Engineer: The target is a bacterial phosphatidylinositol kinase, or possibly one domain of it: MNRRGKVYYQEALAGHVGQREDGGYVFAYRPEYLAQPAARAVSLTLPLRPEAYESPVLFPFFSGLLAEGNLKELQCRLHRIDPDDDFTRLLKTTRHDVIGAVTVEEEAA

The starting nanobody is: QVQLQESGGGLVQAGGSLRLSCAASGSVSSIDTMGWYRQAPGKQREFVAISHGETTIYAGSVKGRFTISRDNAKNTVYLQMNSLEPEDTAVYYCNVQIDLINYWGQGTQVTVSA

In silico complex, binder last:
Amino acid sequence: MNRRGKVYYQEALAGHVGQREDGGYVFAYRPEYLAQPAARAVSLTLPLRPEAYESPVLFPFFSGLLAEGNLKELQCRLHRIDPDDDFTRLLKTTRHDVIGAVTVEEEAA
Amino acid sequence: QVQLQESGGGLVQAGGSLRLSCAASGSVSSIDTMGWYRQAPGKQREFVAISHGETTIYAGSVKGRFTISRDNAKNTVYLQMNSLEPEDTAVYYCNVQIDLINYWGQGTQVTVSA
Repeated sequence: MNRRGKVYYQEALAGHVGQREDGGYVFAYRPEYLAQPAARAVSLTLPLRPEAYESPVLFPFFSGLLAEGNLKELQCRLHRIDPDDDFTRLLKTTRHDVIGAVTVEEEAA
Repeated sequence: QVQLQESGGGLVQAGGSLRLSCAASGSVSSIDTMGWYRQAPGKQREFVAISHGETTIYAGSVKGRFTISRDNAKNTVYLQMNSLEPEDTAVYYCNVQIDLINYWGQGTQVTVSA
């Protein structure tokens, strides 16, 4: 199963984040983004590079985009999301204005 | 399962040329990105060249000397390396990305003597 999110830096499509079937996570910058002289990393912990990042847990930068407290509860109820399913929350609830320049939008399979 | 088969490495004098190739086989229904990376002794692995669609990206140190190309029908990527310098000495790794997942070759040694 190859669930993916488009990762934007401001208005530019910077790359993709995905969850592997084994439950691990990947993030890769789009090559066309990397070719732009003004490209910026989405996080200091994810410097610009062409090879994908891999992690057994959701990258801390992305988990840091998720709402907490009452907003988390509201979003999970409205979208019918398991509150412990951080990756689904990332895909469904972070495409709008979050703190900082980075947003995530679920990509159709 | 994806398997990468690299060839073309070796020993060459400065100013010479080599052509690396890497064929991907197995579960290769759609390859997004193909590329070459290298790792010199005592250094971190660095990208050399990548190809995705019509976009190619080269490391500054090889631009103008190296050319990446690919044959999508054969799922094969090539690296033409011209005007080789001793600083190009490294193990060169093939990389393919399928659905964001990295697959790496075993590496092929390129040694450039003065």

Analyst: All structures and binding effects here come from computer prediction, not laboratory measurement.

Engineer: Take I57W+L100W, numbering sequentially along the chain. Binder I57 in CDR2 packs on target P31, L34 and A35, and L100 in CDR3 on target R4, H16 and V26. Which way does binding move?

Analyst: Downward, by prediction, so the starting design remains the template. The mutant has no reliable pose. Tryptophan may be too bulky at either site or both.

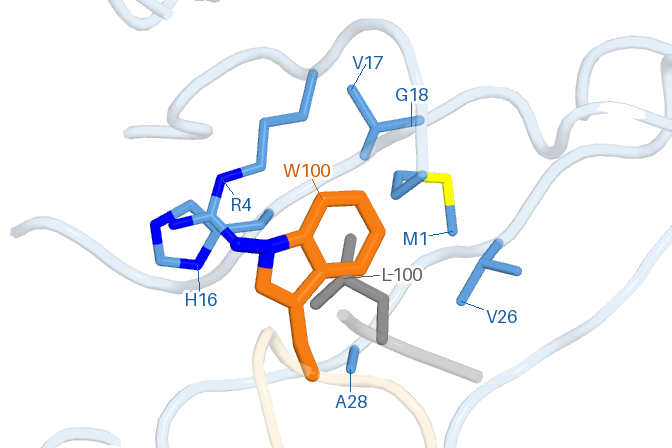
L100W near target R4, H16 and V26, with the old side chain gray, the new one orange and target residues blue. Here and below, any dashes link polar atoms that lie close in one sampled model; only those that persist from model to model count as bonds in the text.

Engineer: Binder D99 in CDR3 forms a salt bridge with target R4. Is D99L a gain-of-affinity substitution?

Analyst: No, it reduces predicted affinity, and the binder's placement becomes uncertain. Leucine can neither pair with arginine's charge nor accept its hydrogen bonds, so R4 probably needs a polar partner.

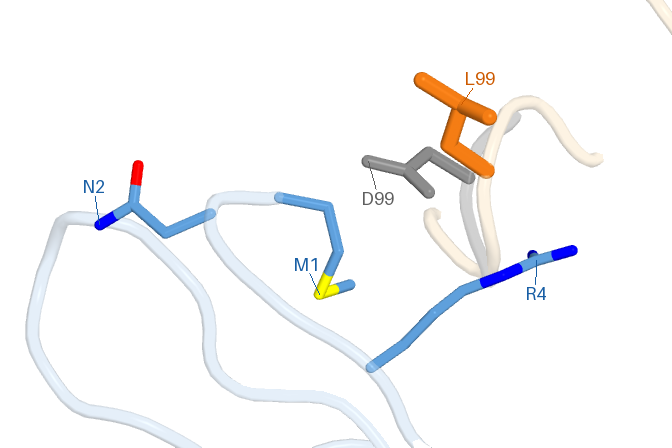
D99L beside target M1, N2 and R4.

Engineer: Does L100F alone, replacing the leucine against target R4, H16 and V26, favour binding or disfavour it?

Analyst: The model disfavours it and settles on no clear complex. Phenylalanine is still hydrophobic, but its rigid ring may fit these strand residues less well than a branched leucine.

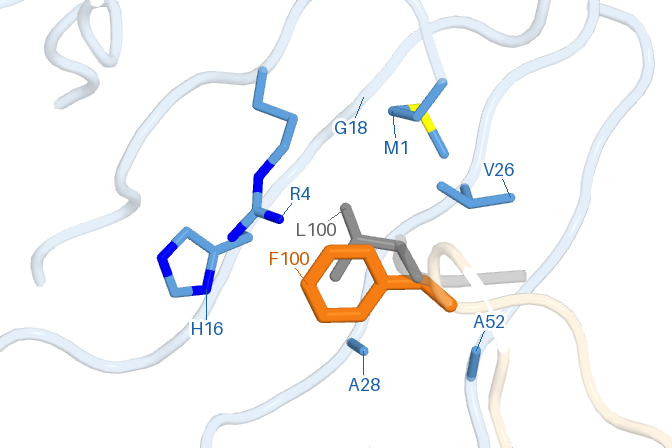
L100F with target R4, H16 and V26.

Engineer: Binder T55 in CDR2 packs on target E32, while Q97 in CDR3 grazes target A28, P50, E51 and A52. Is T55V+Q97E better or worse than the template?

Analyst: Worse, as modelled, with no trustworthy pose. Valine removes a hydroxyl beside an acidic residue, and glutamate brings negative charge near target E51. Either could be responsible.

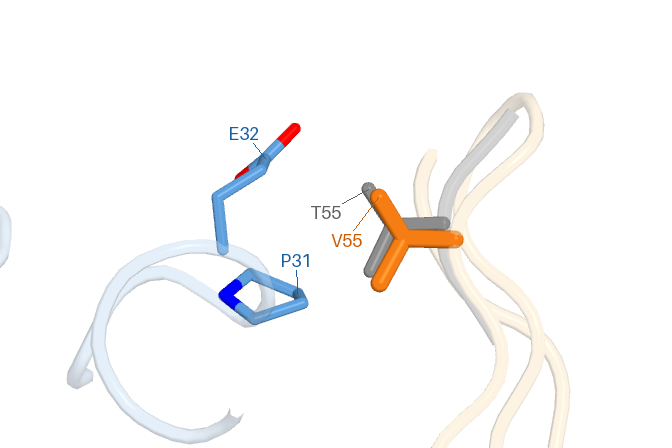
T55V next to target P31 and E32.

Engineer: D99N+N102L alters the salt bridge to target R4 and replaces CDR3's N102, which hydrogen-bonds to the backbone of target A52. Which direction does binding take?

Analyst: It is predicted to deteriorate, and the contacts are unresolved. Leucine's side chain cannot hydrogen-bond, which may matter at 102, but its effect is entangled with the charge removed at 99.

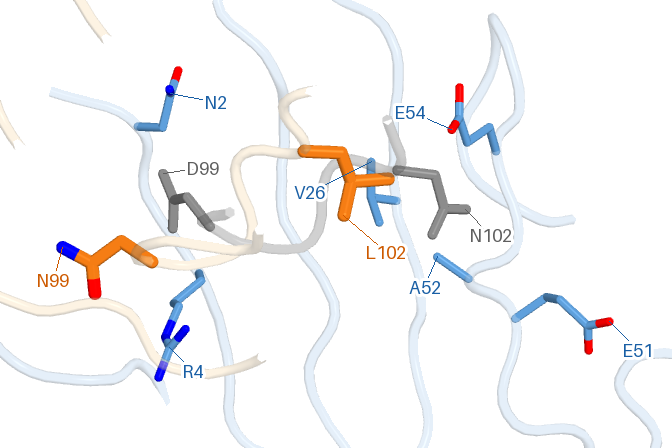
N102L and D99N, with target R4, E51 and A52.

Engineer: Does N102R, changing only that partner of the target A52 backbone, gain affinity?

Analyst: No, computed affinity falls, and no convincing pose emerges. A positive charge near target E51 looks attractive, but arginine may be too long for a close approach to the backbone.

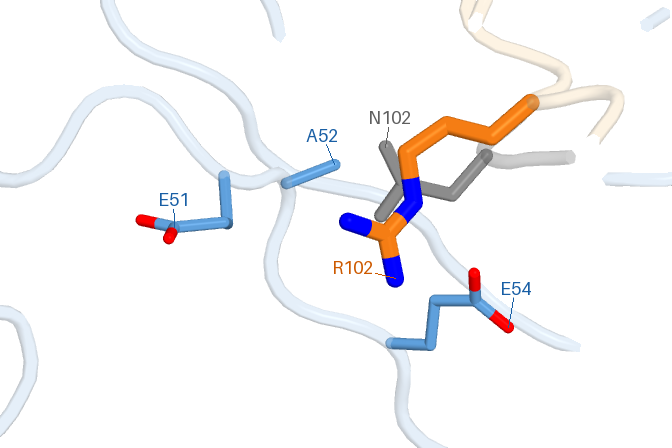
N102R near target E51, A52 and E54.

Engineer: In CDR2, binder I50 rests on target P50, and I57 on target P31, L34 and A35. Is I50T+I57P favourable?

Analyst: It is predicted to be unfavourable, leaving the docking in doubt. Threonine offers the target's proline less hydrophobic surface, and proline at 57 could distort the binder's backbone. The pair doesn't separate these effects.

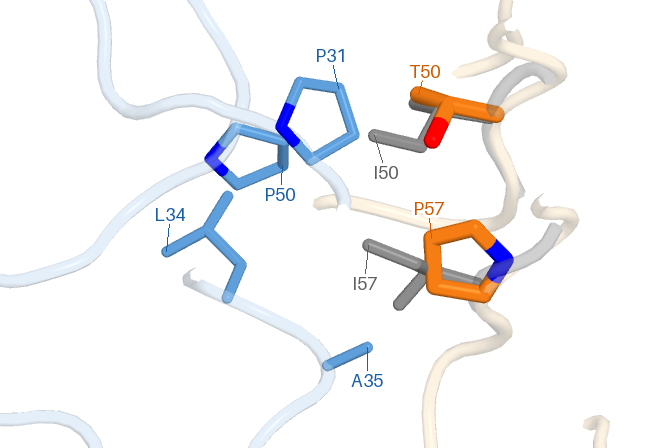
I57P and I50T overlaid on the template's pose, with target P31, L34, A35 and P50.

Engineer: T55S trims the binder threonine that packs on target E32. Better or worse?

Analyst: Worse, the model says, and it cannot place the binder with confidence. Serine keeps the hydroxyl but loses the methyl, so threonine's branched shape probably contributes to packing or steadies CDR2.

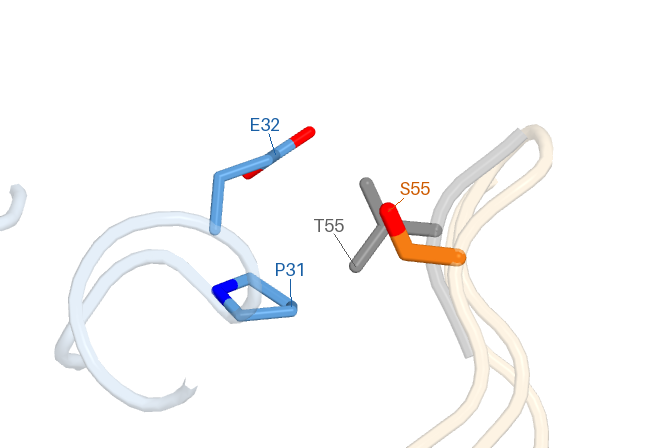
T55S beside target P31 and E32.

Engineer: D99N+L100A changes both the salt bridge to target R4 and the leucine on target R4, H16 and V26. What happens to binding?

Analyst: Predicted binding deteriorates sharply, with no dependable complex. Alanine would leave much of the leucine's patch uncovered, a plausible cause, though D99N's share is unknown.

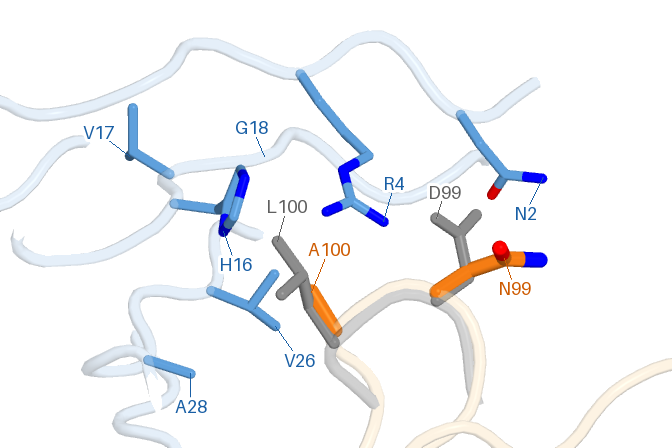
L100A and D99N overlaid on the template's pose, with target R4, H16 and V26.

Engineer: Does I57F raise affinity, with a ring replacing the isoleucine on target P31, L34 and A35?

Analyst: No, expected affinity drops and the pose is uncertain. As with the tryptophan mutant, this suggests that the helical patch has little room for an aromatic side chain.

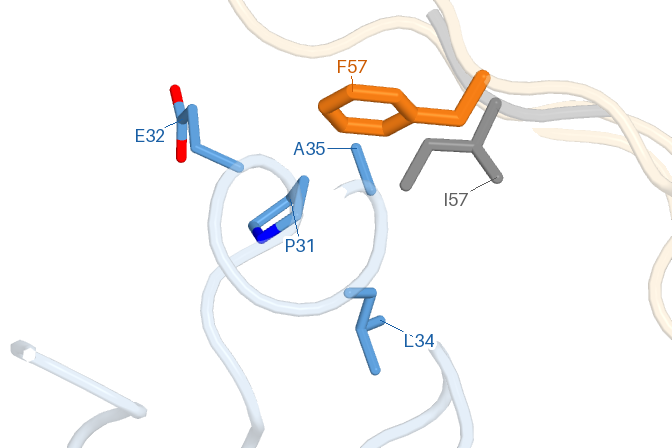
I57F with target P31, E32, L34 and A35.

Engineer: Binder I31 in CDR1 has no steady contact with the target, and N102 hydrogen-bonds to the target A52 backbone. Does I31D+N102H favour binding?

Analyst: The prediction strongly favours it, and this mutant becomes the template. H102 keeps the backbone hydrogen bond and also packs on A52, while D31 makes no lasting contact. Elsewhere, binder Y37 loses its hydrogen bond to the target E51 backbone, and binder I50 its packing on target P50. Histidine's added packing may help, but the contacts hardly explain so large a gain, and an indirect effect of D31 remains possible.

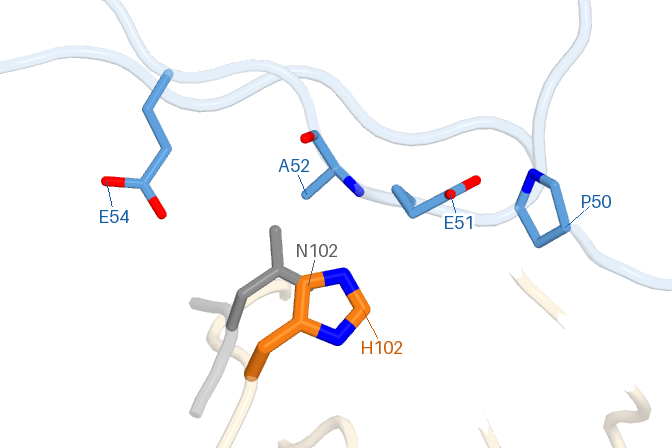
N102H near target P50, E51 and A52.

Engineer: In this template, binder Q97 only brushes target A28, P50 and A52. Is Q97D better or worse?

Analyst: Much worse by prediction, with no credible pose. Such light contacts don't account for that. Both mutants with an acid at 97 fare poorly, so perhaps a charge is costly in this part of the interface.

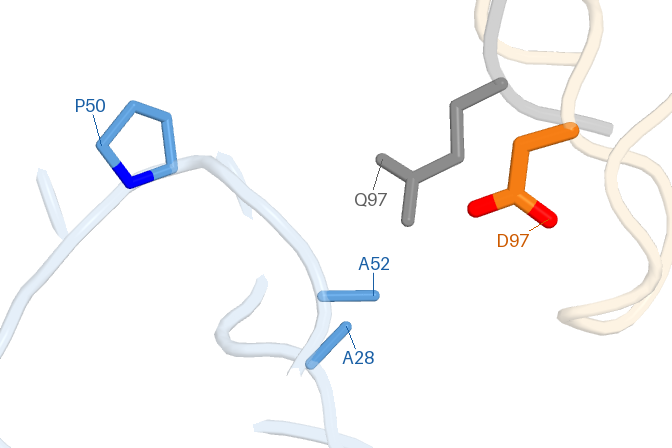
Q97D with target A28, P50 and A52.

Engineer: Next is I57V+D99N. Binder I57 packs on target P31, L34 and A35. D99 has its salt bridge to target R4, and now also packs on target M1 and hydrogen-bonds to its backbone. Which way does binding go?

Analyst: Upward in the model, so both substitutions join the template. V57 packs only on A35. N99 still packs on M1 and hydrogen-bonds to R4, but loses the bond to M1's backbone. A neutral amide apparently suffices for R4, hinting that the earlier D99N mutants suffer from their other substitutions, although the template differs. The reduced contacts don't explain the gain, and neither substitution can take sole credit.

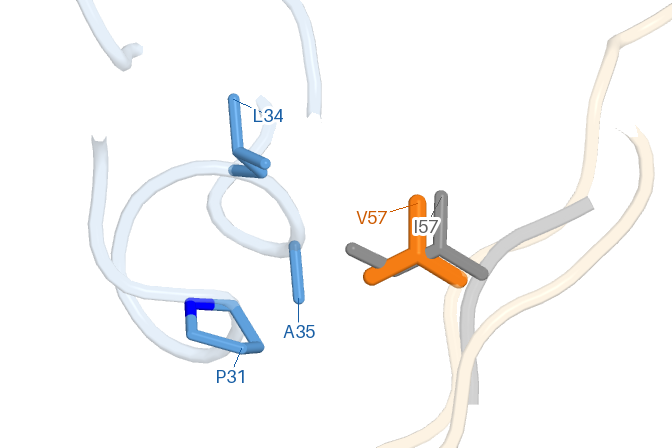
I57V beside target P31, L34 and A35.

Engineer: Binder T55 now packs on target P31 and E32, and L100 on target M1, H16 and V26. Does T55P+L100F increase affinity?

Analyst: No, predicted affinity falls steeply, and the binding mode is unclear. L100F is already unfavourable alone in the starting design, and proline may add strain to CDR2.

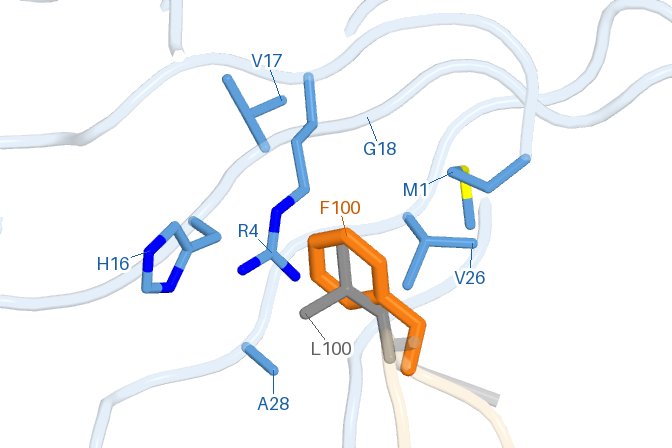
L100F among target M1, R4, H16 and V26.

Engineer: Binder N99 packs on target M1 and hydrogen-bonds to target R4. Is N99S favoured or disfavoured?

Analyst: Strongly disfavoured in the calculation, which finds no firm pose. Serine is polar but shorter, so it may fail to reach R4 while covering M1. Polarity alone seems insufficient.

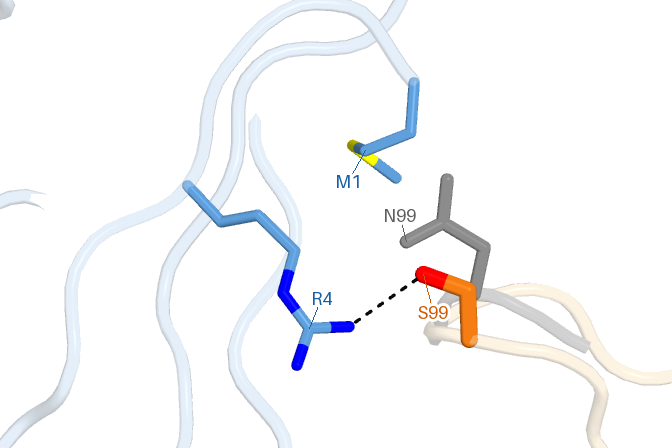
N99S with target M1 and R4.

Engineer: T55K+N99L replaces the threonine on target P31 and E32 and the asparagine on target M1 and R4. How does it compare with the template?

Analyst: It is predicted to bind far worse, and its contacts cannot be trusted. Lysine could in principle pair with E32, but may fit less snugly than threonine. Leucine again offers R4 no hydrogen bond, which could be enough by itself.

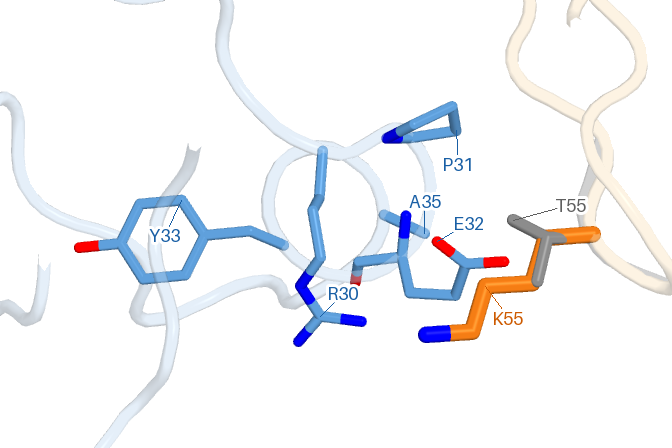
T55K overlaid on the template's pose, near target R30, P31 and E32.

Engineer: Binder T33 in CDR1 lightly touches target P31, and binder I50 now packs on target P31 and P50. Where does T33P+I50L take binding?

Analyst: Far downward, by prediction, without a settled pose. Proline removes a backbone hydrogen-bond donor, and leucine branches differently from isoleucine. Either might disturb the surface that meets the target's prolines.

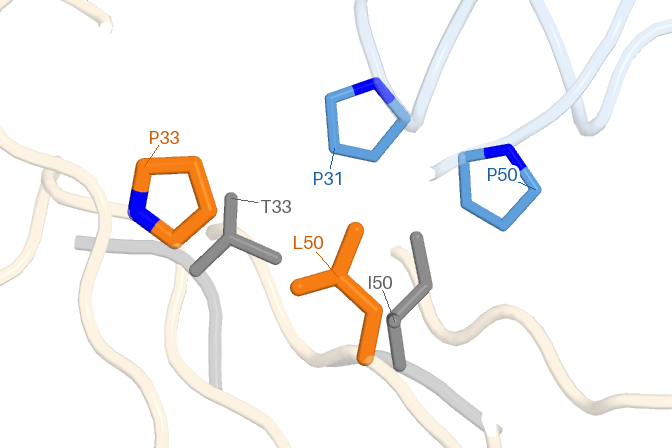
I50L and T33P with target P31 and P50.

Engineer: Binder H52 in CDR2 packs on target P31 and hydrogen-bonds to target E32, while N99 meets target M1 and R4. Is H52R+N99L a gain in affinity?

Analyst: No, modelled affinity is much lower, and no reliable arrangement appears. Arginine gives up the compact ring against P31, but N99L is a suspect too, so H52R cannot be judged alone.

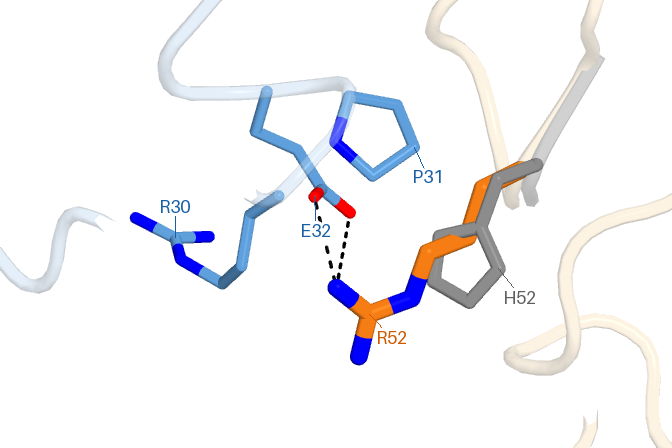
H52R near target R30, P31 and E32.

Engineer: Binder H102 packs on target E51 and A52 and hydrogen-bonds to the A52 backbone. Does H102D favour binding or disfavour it?

Analyst: It favours predicted binding and is carried forward. D102 keeps the hydrogen bond and the packing on E51, but no longer packs on A52. Binder Y37 regains its bond to the target E51 backbone, and binder Q97 gains one to the target P50 backbone. The smaller side chain may let this target loop settle closer, despite the neighbouring negative charges. Size isn't the whole explanation, since the starting asparagine is similarly small.

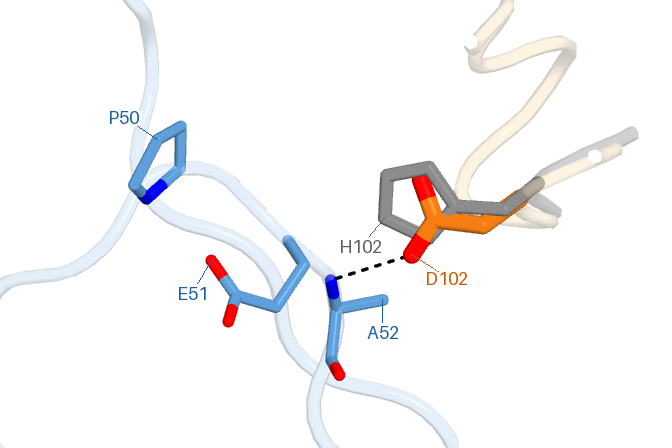
H102D beside target P50, E51 and A52.

Engineer: Which design is best overall?

Analyst: That one, which carries I31D+I57V+D99N+N102D relative to the start. It has a confidently modelled interface and far better predicted binding.

Its sequence is: QVQLQESGGGLVQAGGSLRLSCAASGSVSSDDTMGWYRQAPGKQREFVAISHGETTVYAGSVKGRFTISRDNAKNTVYLQMNSLEPEDTAVYYCNVQINLIDYWGQGTQVTVSA

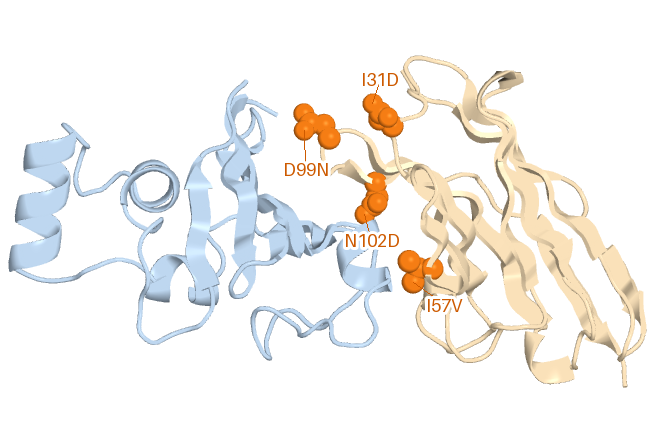
The whole final complex, with the target pale blue, the binder pale orange and side chains that differ from the start as orange spheres.

Engineer: So what does this target want from a binder?

Analyst: The predictions favour compact, closely fitting side chains on three patches. On the target's P31 to A35 helical stretch, binder T33 and I50 pack on P31, H52 and T55 meet P31 and E32, and V57 covers L34 and A35. Keep the threonine at 55 and a branched aliphatic residue at 57.

At the target's N-terminus and strands, binder 99 seems to need a hydrogen-bond acceptor long enough to reach R4, with asparagine in the best design. Leucine suits 100, against target M1, R4, H16 and V26, and binder I101 adds packing on M1.

Along the target's P50 to A52 loop, binder F47 and I50 pack on P50, while Y37, Q97 and position 102 hydrogen-bond to the backbone. Aspartate is preferred to histidine at 102.

The predictions argue against aromatics at 57 or 100, leucine or serine at 99, arginine at 102 and an acid at 97. Prolines in CDR1 or CDR2, lysine at 55, arginine at 52, leucine at 102, alanine at 100 and replacements for I50 also look unpromising, though they appear only in double mutants.